User: What is the target, and where is the site?

Advisor: It is YoeB from Actinomycetes, an endoribonuclease that cuts RNA. The site spans a strand near its N-terminus and the helices that follow, mixing hydrophobic and charged side chains.

User: The binder is an 89-residue miniprotein, and all substitutions are made in it.

Target sequence: MSLRIVFTPHAWQEYDTWLRHDTKMARRISKLIIDVQRDPHGTGLGKPELLKGPLAGWSSRRINDEHRLIYRVRGDNLEIAACHGHYEDK

Starting binder: SEDEEEIAFDFFELVALLKEVRKTYEGDPEEFVKAAFEAMKEHVEEMNGGKKLSARQESMLRDFIKVMLAAEADDDDEDLDEEEEEEEQ

Structure prediction before any mutation:
């Protein structure tokens, strides 16, 4: 039905940590991933932004003031590279 | 390194499975969680061509179920009271 979600090793550890230690953040991140899964190229939750420079080809959505979801679509996969902290690509 | 072996998920389908299992199991929380985990594991393995989940991946599914159930219970109680600022200041 929808894109298949695949975590990089780094993002996997971040997500698992959220699941174990911060239930509300884990739920927020999960809902954001579901929103991306439904409409990866749309203007959904988290102010989607295409990244530049070394991260060209990746996208960012805001989890909150401190944290971002970094992802990209490759074929039928939604690849998640990070879900903790934020990235400065400028 | 190899414990990062990639497994694909579909979070929308996992949530749908949780809701479907809840229709069947109404009294015993442990039986519900067990049934939900087995259904999700089977779904994820099928999505990945029958590849068996590692213990780490199974642990993540169990945590996912617990997170979704715990947050739902808390929200229900607190949302019923949420009016306002009674707890704010």
């Amino acid at each position: 039905m929808s894109l298949r979600i695949v975590f990089t090793p780094h993002a996997w550890q971040e997500y698992d940590t959220w699941l174990r230690h911060d239930t509300k953040m884990a739920r927020r991140i999960s809902k954001l991933i579901i929103d991306v899964q439904r409409d990866p190229h749309g203007t959904g939750l988290g102010k989607p932004e295409l990244l530049k420079g070394p991260l060209a080809g990746w996208s960012s959505r805001r989890i909150n003031d401190e944290h971002r979801l970094i992802y990209r679509v490759r074929g039928d996969n939604l690849e998640i590279a990070a879900c903790h902290g934020h990235y400065e690509d400028k | 390194s190899e414990d990062e072996e990639e497994i694909a998920f579909d979070f929308f389908e996992l949530v749908a499975l949780l809701k479907e299992v809840r229709k069947t199991y109404e009294g015993d929380p442990e039986e519900f969680v067990k049934a939900a985990f087995e259904a999700m594991k089977e779904h994820v393995e099928e999505m990945n061509g029958g590849k068996k989940l590692s213990a780490r991946q199974e642990s993540m599914l169990r945590d996912f179920i617990k997170v979704m159930l715990a947050a739902e219970a808390d929200d229900d109680d607190e949302d019923l009271d949420e009016e306002e600022e009674e707890e704010e200041q």

Advisor: The structures and effects that follow are computed predictions, and real binding may differ.

User: What do Ala8Tyr, Phe12Ile and Val67Lys do together?

Advisor: Predicted binding is greatly reduced, and the binder cannot be placed reliably. Originally, Ala8 touches target Arg4, Phe12 meets target Ile34, and Val67 rests against target Leu19, Thr23 and Ala26. A charged lysine may suit that largely nonpolar patch poorly.

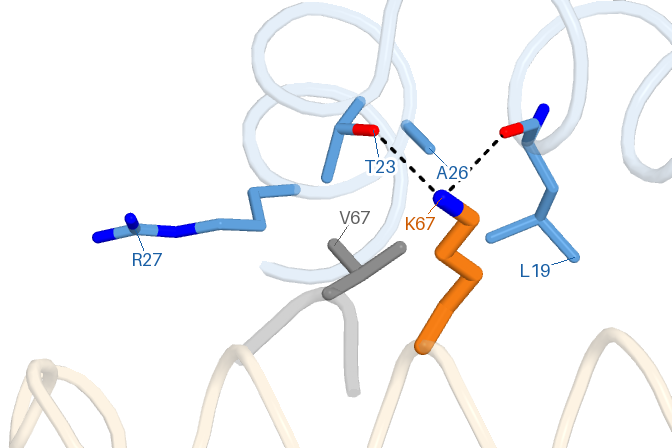
Val67Lys near target Leu19, Thr23, Ala26 and Arg27, with the old side chain gray, the new one orange and target residues blue. In every panel, a dashed line is a polar contact in that particular model; a bond that most other predictions lack is treated as absent in the text.

User: And Asp79Glu?

Advisor: Predicted binding is essentially unchanged. This loop aspartate has no steady partner, and the longer glutamate only grazes target Lys24. The starting design remains the current lead.

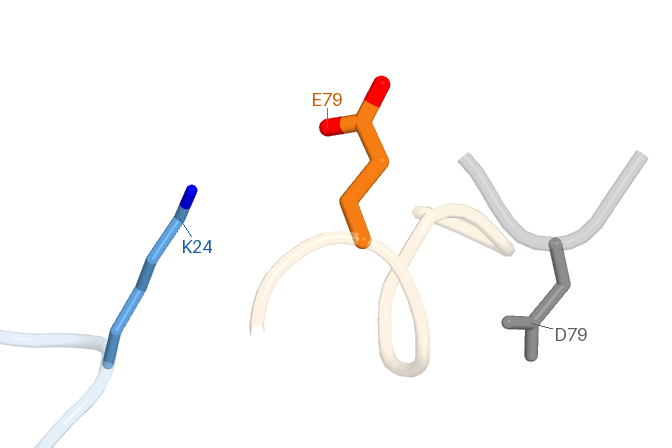
Asp79Glu near target Lys24, with the old binder overlaid on the new pose.

User: How about Glu4Arg, Arg56Met and Met60Asn?

Advisor: They come out far behind in the prediction, with no dependable pose. Glu4 and Arg56 make little contact, but Met60, in the third helix, covers target Trp12, Tyr15 and Leu19. A short, polar asparagine probably cannot replace it.

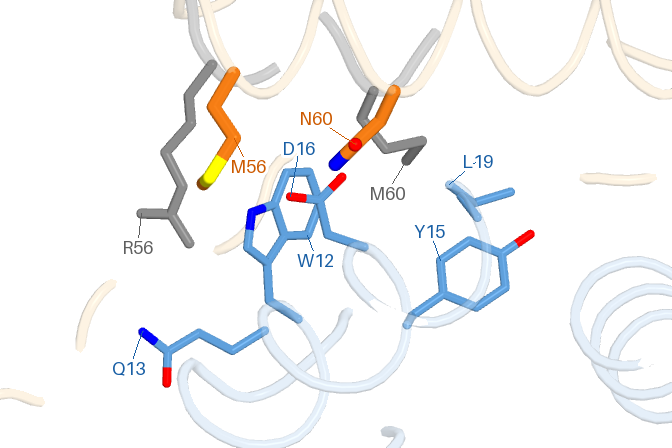
Met60Asn and Arg56Met, overlaid on the earlier pose, near target Trp12, Tyr15 and Leu19.

User: What about Glu4Lys, Ala8Pro and Phe12Gly?

Advisor: The set is predicted to be very damaging, and the docking becomes uncertain. Glycine removes the side chain that meets target Ile34 and may loosen the binder's first helix, while proline could distort the loop beside the target's strand.

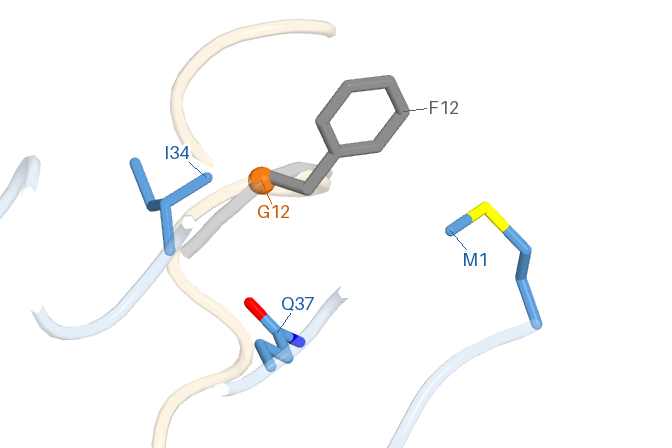
Phe12Gly, overlaid on the earlier pose, near target Ile34 and Gln37.

User: And Glu6Gly, Ala8Gly and Phe11Ser?

Advisor: Predicted affinity decreases sharply, and no credible arrangement emerges. Phe11, in the first helix, fills a hydrophobic pocket of target Ile5, Phe7, Tyr15, Ile33 and Ile34. Serine would leave it largely empty, and the glycines give up contacts with target Val6 and Arg4.

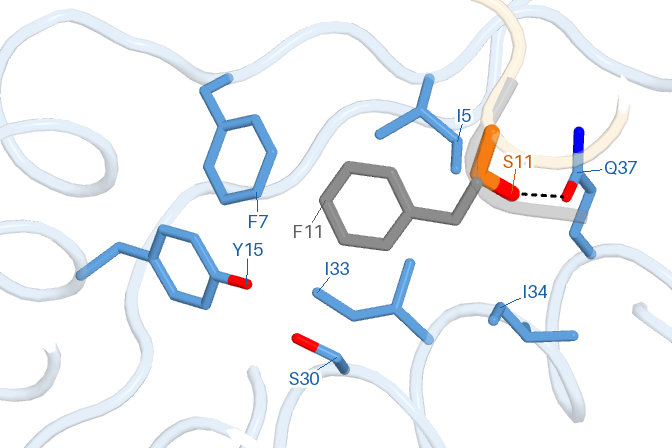
Phe11Ser among target Ile5, Phe7, Tyr15, Ile33 and Ile34.

User: What happens with Phe9Leu and Met68Phe?

Advisor: Predicted binding is reduced. In the starting design, Phe9 pairs its backbone with target Ile5 and leans on target Trp12, while Met68 brushes target Ser30. The variant's position is too uncertain to show which change matters.

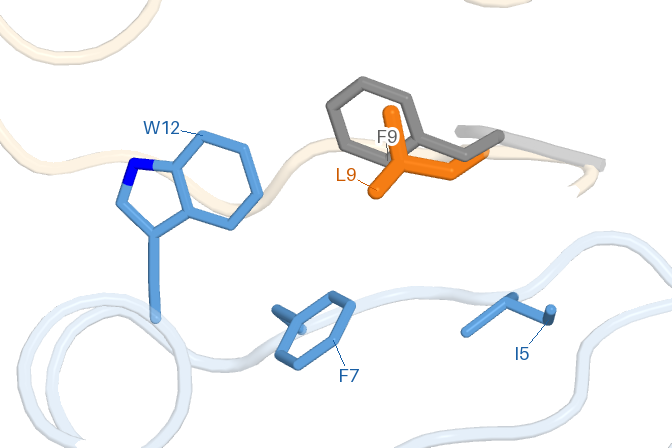
Phe9Leu near target Ile5, Phe7 and Trp12.

User: And Phe9Glu with Glu13Gln?

Advisor: This pair falls behind in the prediction, again without a trustworthy pose. Glu13 has no steady contact, so the likelier cause is placing a charge where Phe9 meets the ring of target Trp12.

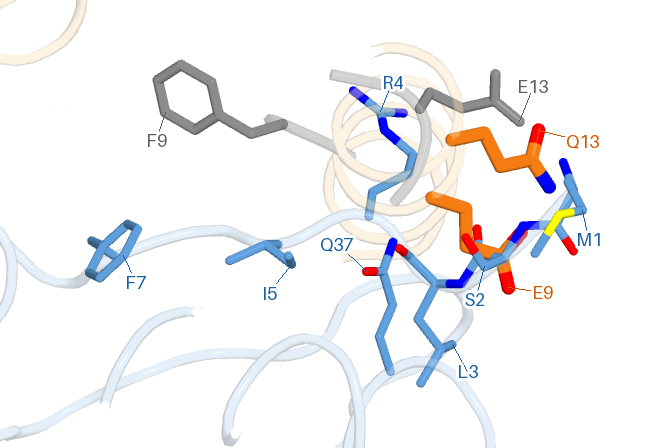
Phe9Glu and Glu13Gln, overlaid on the earlier pose, near target Arg4, Ile5 and Phe7.

User: What of Phe9Met, Ala71Gly and Asp76Glu?

Advisor: Predicted binding is improved, making this the current lead. Met9 keeps the backbone bond to target Ile5 and touches target Phe7 as well as Trp12, perhaps because its flexible chain fits between the rings. Gly71 eases off target Arg27, and Glu76 has no steady partner. The credit cannot be divided.

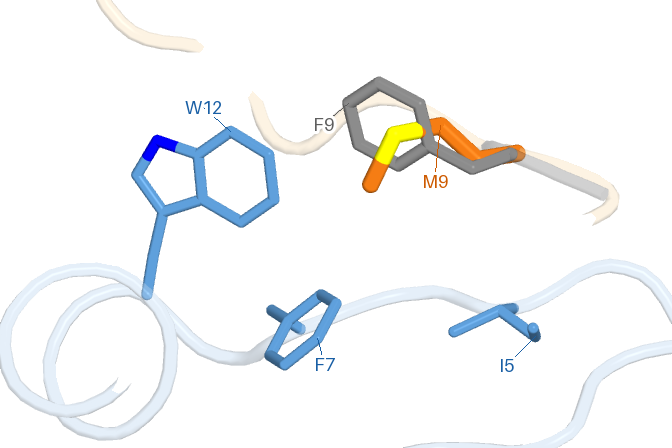
Phe9Met beside target Ile5, Phe7 and Trp12.

User: How do Ala8Ile, Glu83Arg and Glu85Trp fare?

Advisor: Predicted affinity decreases steeply. Ile8 touches target Arg4 as alanine does, Arg83 finds no partner, and Trp85 gains packing against target Arg28, Leu32 and Leu45. These contacts do not explain the loss.

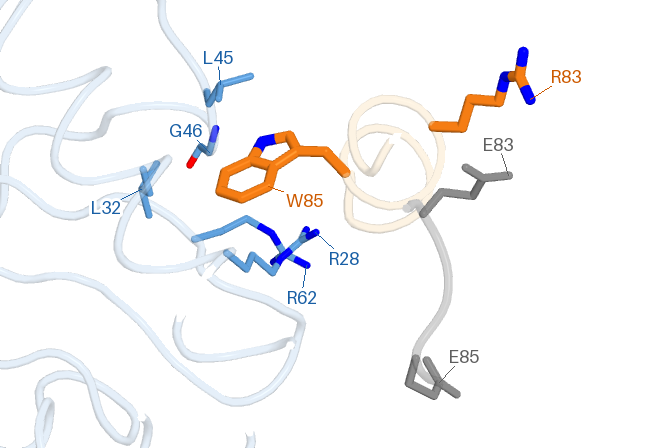
Glu85Trp and Glu83Arg near target Arg28, Leu32 and Leu45, with the old binder overlaid on the new pose.

User: And Glu6Pro with Leu80Trp?

Advisor: The pair is predicted to be advantageous and joins the current lead. Position 6 trades target Val6 for Phe7 and Trp12, keeping Pro9. In the fourth helix, Leu80 has no steady contact, whereas Trp80 lies against target Arg28, Leu32 and Leu45. Both rings plausibly bury more nonpolar surface.

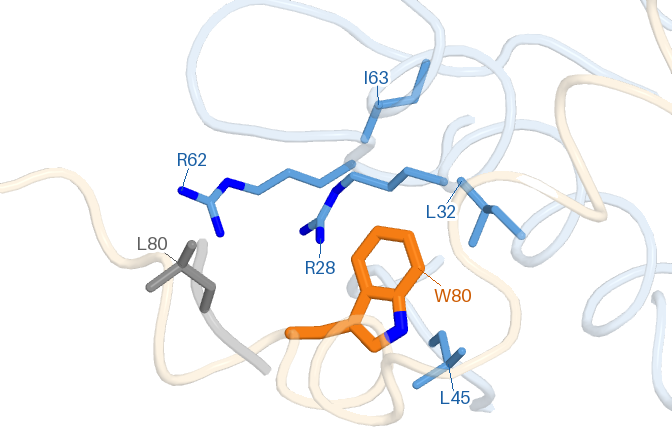
Leu80Trp near target Arg28, Leu32 and Leu45, with the old binder overlaid on the new pose.

User: What does the reversal Gly71Ala do?

Advisor: It is predicted to be tolerated, with little change. Alanine packs against target Arg27 and binder Glu78 gains a salt bridge to it, but binder positions 68 and 71 lose their backbone hydrogen bonds there. The exchange seems even, and Gly71 stays.

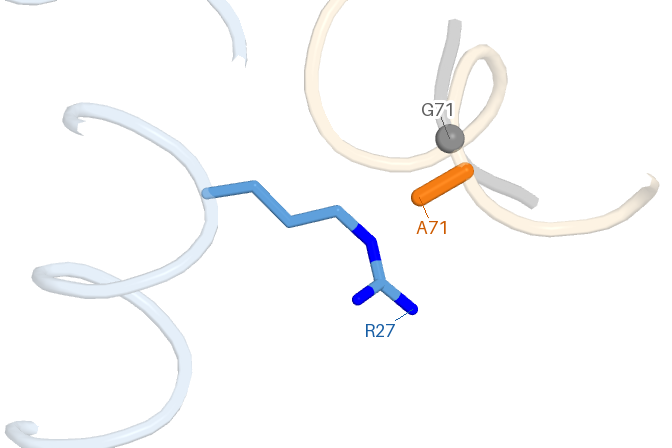
Gly71Ala beside target Arg27.

User: And Phe64Leu?

Advisor: Predicted binding is strongly reduced. Phe64 only skims target Tyr15, Leu19 and Ser30, and leucine actually sits closer to the first two. However, binder Met60 loses target Tyr15, and the backbone bonds to target Arg27 vanish. The phenylalanine may hold the third helix in position.

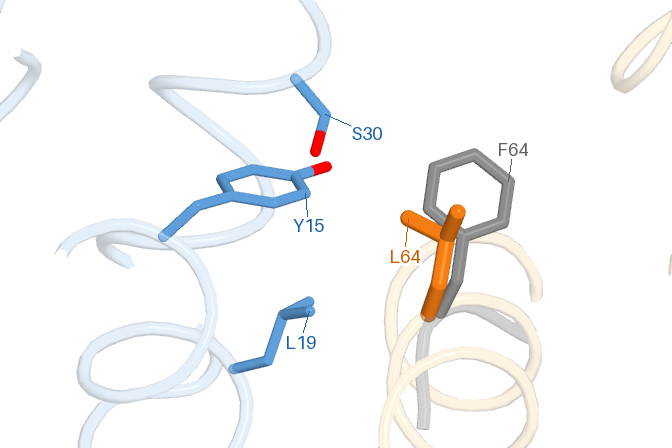
Phe64Leu near target Tyr15, Leu19 and Ser30.

User: What about Met60Leu with Phe64Tyr?

Advisor: They land far behind in the prediction. Leu60 retains methionine's partners and adds target Asp16, and Tyr64 makes the same light contacts as phenylalanine, but binder Met68 loses its bond to target Arg27. The added hydroxyl may fit poorly, though the cause is unclear.

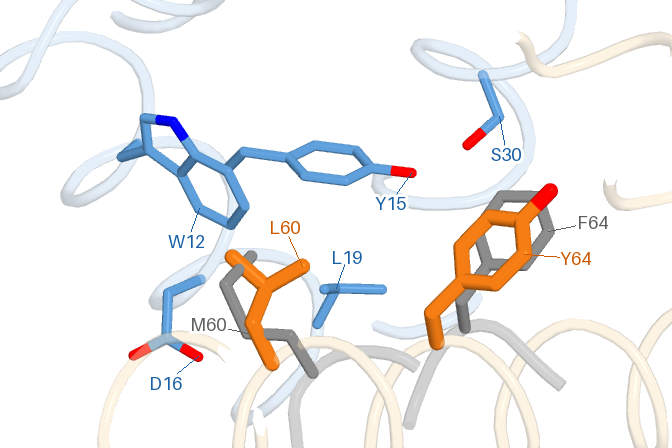
Met60Leu and Phe64Tyr near target Trp12, Tyr15, Asp16 and Leu19.

User: And Ile7Ser, Ala8Val and Met9Leu?

Advisor: Predicted affinity decreases greatly. Ser7 leaves target Trp12 to hydrogen-bond with target Phe7, while Val8 and Leu9 keep their predecessors' contacts. Binder Asp10 loses its bonds to target Ser2 and Gln37, and binder Phe11 loses target Ile5, suggesting an unfavorable shift of this segment.

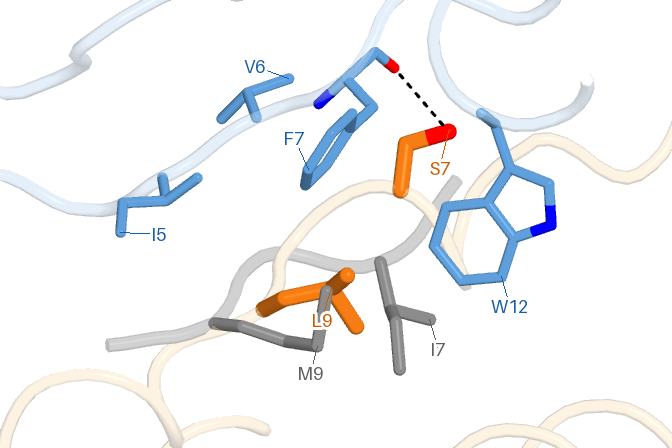
Met9Leu and Ile7Ser near target Ile5, Val6, Phe7 and Trp12.

User: What does Glu4Asp do?

Advisor: Predicted affinity increases, and the substitution is carried forward. Glu4 has no steady contact, whereas Asp4 makes a backbone hydrogen bond to target Trp12. With the charge the same, the shorter side chain may help this loop settle.

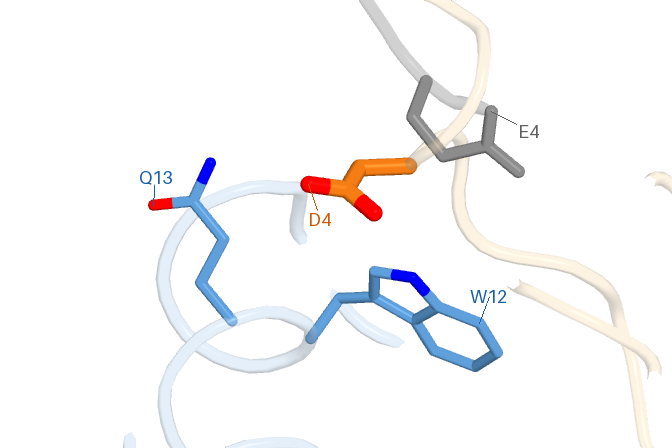
Glu4Asp near target Trp12 and Gln13.

User: And Phe12Ile with Met60Arg?

Advisor: They come out ahead in the prediction and enter the current lead. Ile12 keeps the backbone bond to target Gln37 and packs there instead of on target Arg38. Arg60 gives up target Leu19 but still lies along target Trp12, bonds to its backbone and forms a salt bridge with target Asp16. Arginine's long stem and charged tip seem suited to this aromatic and acidic spot, though neither change is tested alone.

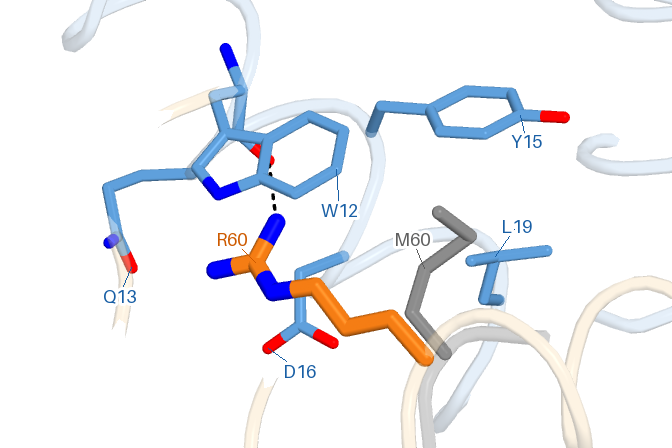
Met60Arg near target Trp12, Asp16 and Leu19.

User: How about Phe11Asn and Ile12Gln?

Advisor: Predicted binding is severely reduced, leaving the binder's placement in doubt. Polar amides replace the hydrophobic side chains in the pocket around target Ile33 and beside target Gln37. As with serine at position 11, the pocket probably goes unfilled.

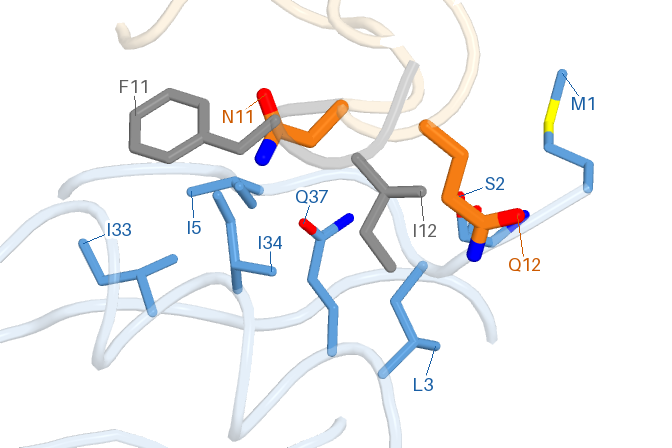
Phe11Asn and Ile12Gln, overlaid on the earlier pose, near target Ile5, Ile33, Ile34 and Gln37.

User: And Phe11Met, Val15Leu and Asp63Asn?

Advisor: The combination is predicted to be damaging. Leu15 packs more closely on target Ile34, and Asn63 replaces a like-charge encounter with target Asp16 by a hydrogen bond. Yet Met11 loses phenylalanine's contacts with target Ile5, Tyr15 and Gln37, and binder Asp4 loses its hydrogen bonds. Those losses apparently outweigh the gains.

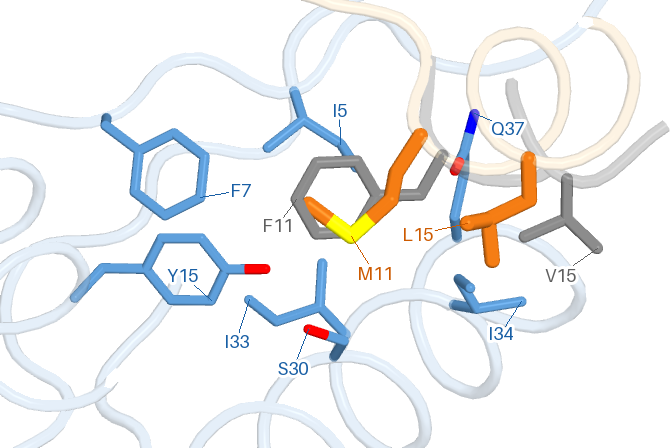
Phe11Met and Val15Leu near target Ile5, Phe7, Tyr15 and Ile34.

User: What about Ile7Leu?

Advisor: Predicted binding stays about the same. Either side chain rests on target Trp12, and small gains and losses elsewhere seem to cancel. Ile7 is retained.

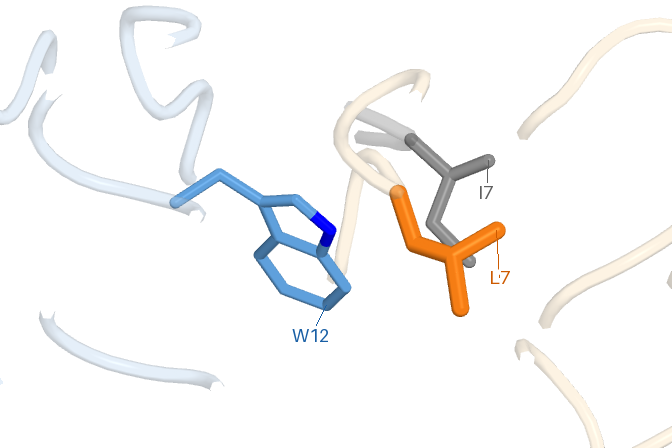
Ile7Leu beside target Trp12.

User: Which design is best overall?

Advisor: The one reached with Phe12Ile and Met60Arg, which also carries Glu4Asp, Glu6Pro, Phe9Met, Ala71Gly, Asp76Glu and Leu80Trp. Its predicted binding is greatly improved over the start, with a confidently modelled interface.

Final binder: SEDDEPIAMDFIELVALLKEVRKTYEGDPEEFVKAAFEAMKEHVEEMNGGKKLSARQESRLRDFIKVMLAGEADDEDEDWDEEEEEEEQ

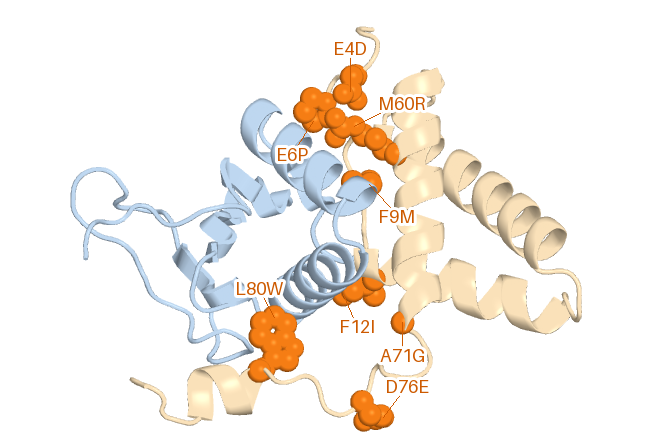
The final complex, with the target pale blue, the binder pale orange and side chains that differ from the start as orange spheres.

User: So what does this target want from a binder?

Advisor: The predictions favor phenylalanine at binder position 11, filling the pocket around target Phe7 and Ile33, and at 64, apparently supporting the third helix. They favor nonpolar Pro6, Ile7 or Leu7, and Met9 around target Trp12, with backbone pairing to target Ile5. Asp4 and Asp10 supply hydrogen bonds on either side.

They also favor Arg60 by target Asp16, compact Val67 by target Leu19, Trp80 against target Leu32 and Leu45, and acidic Asp75 and Glu78 facing target Arg27, Arg28 and Lys31. Many of these preferences rest on grouped substitutions or contacts alone.

They argue against small or polar residues at 11, a charge at 9 or 67, and replacing Phe64 or Ala8, although Ala8 never changes alone. A new contact is not enough if established ones are lost.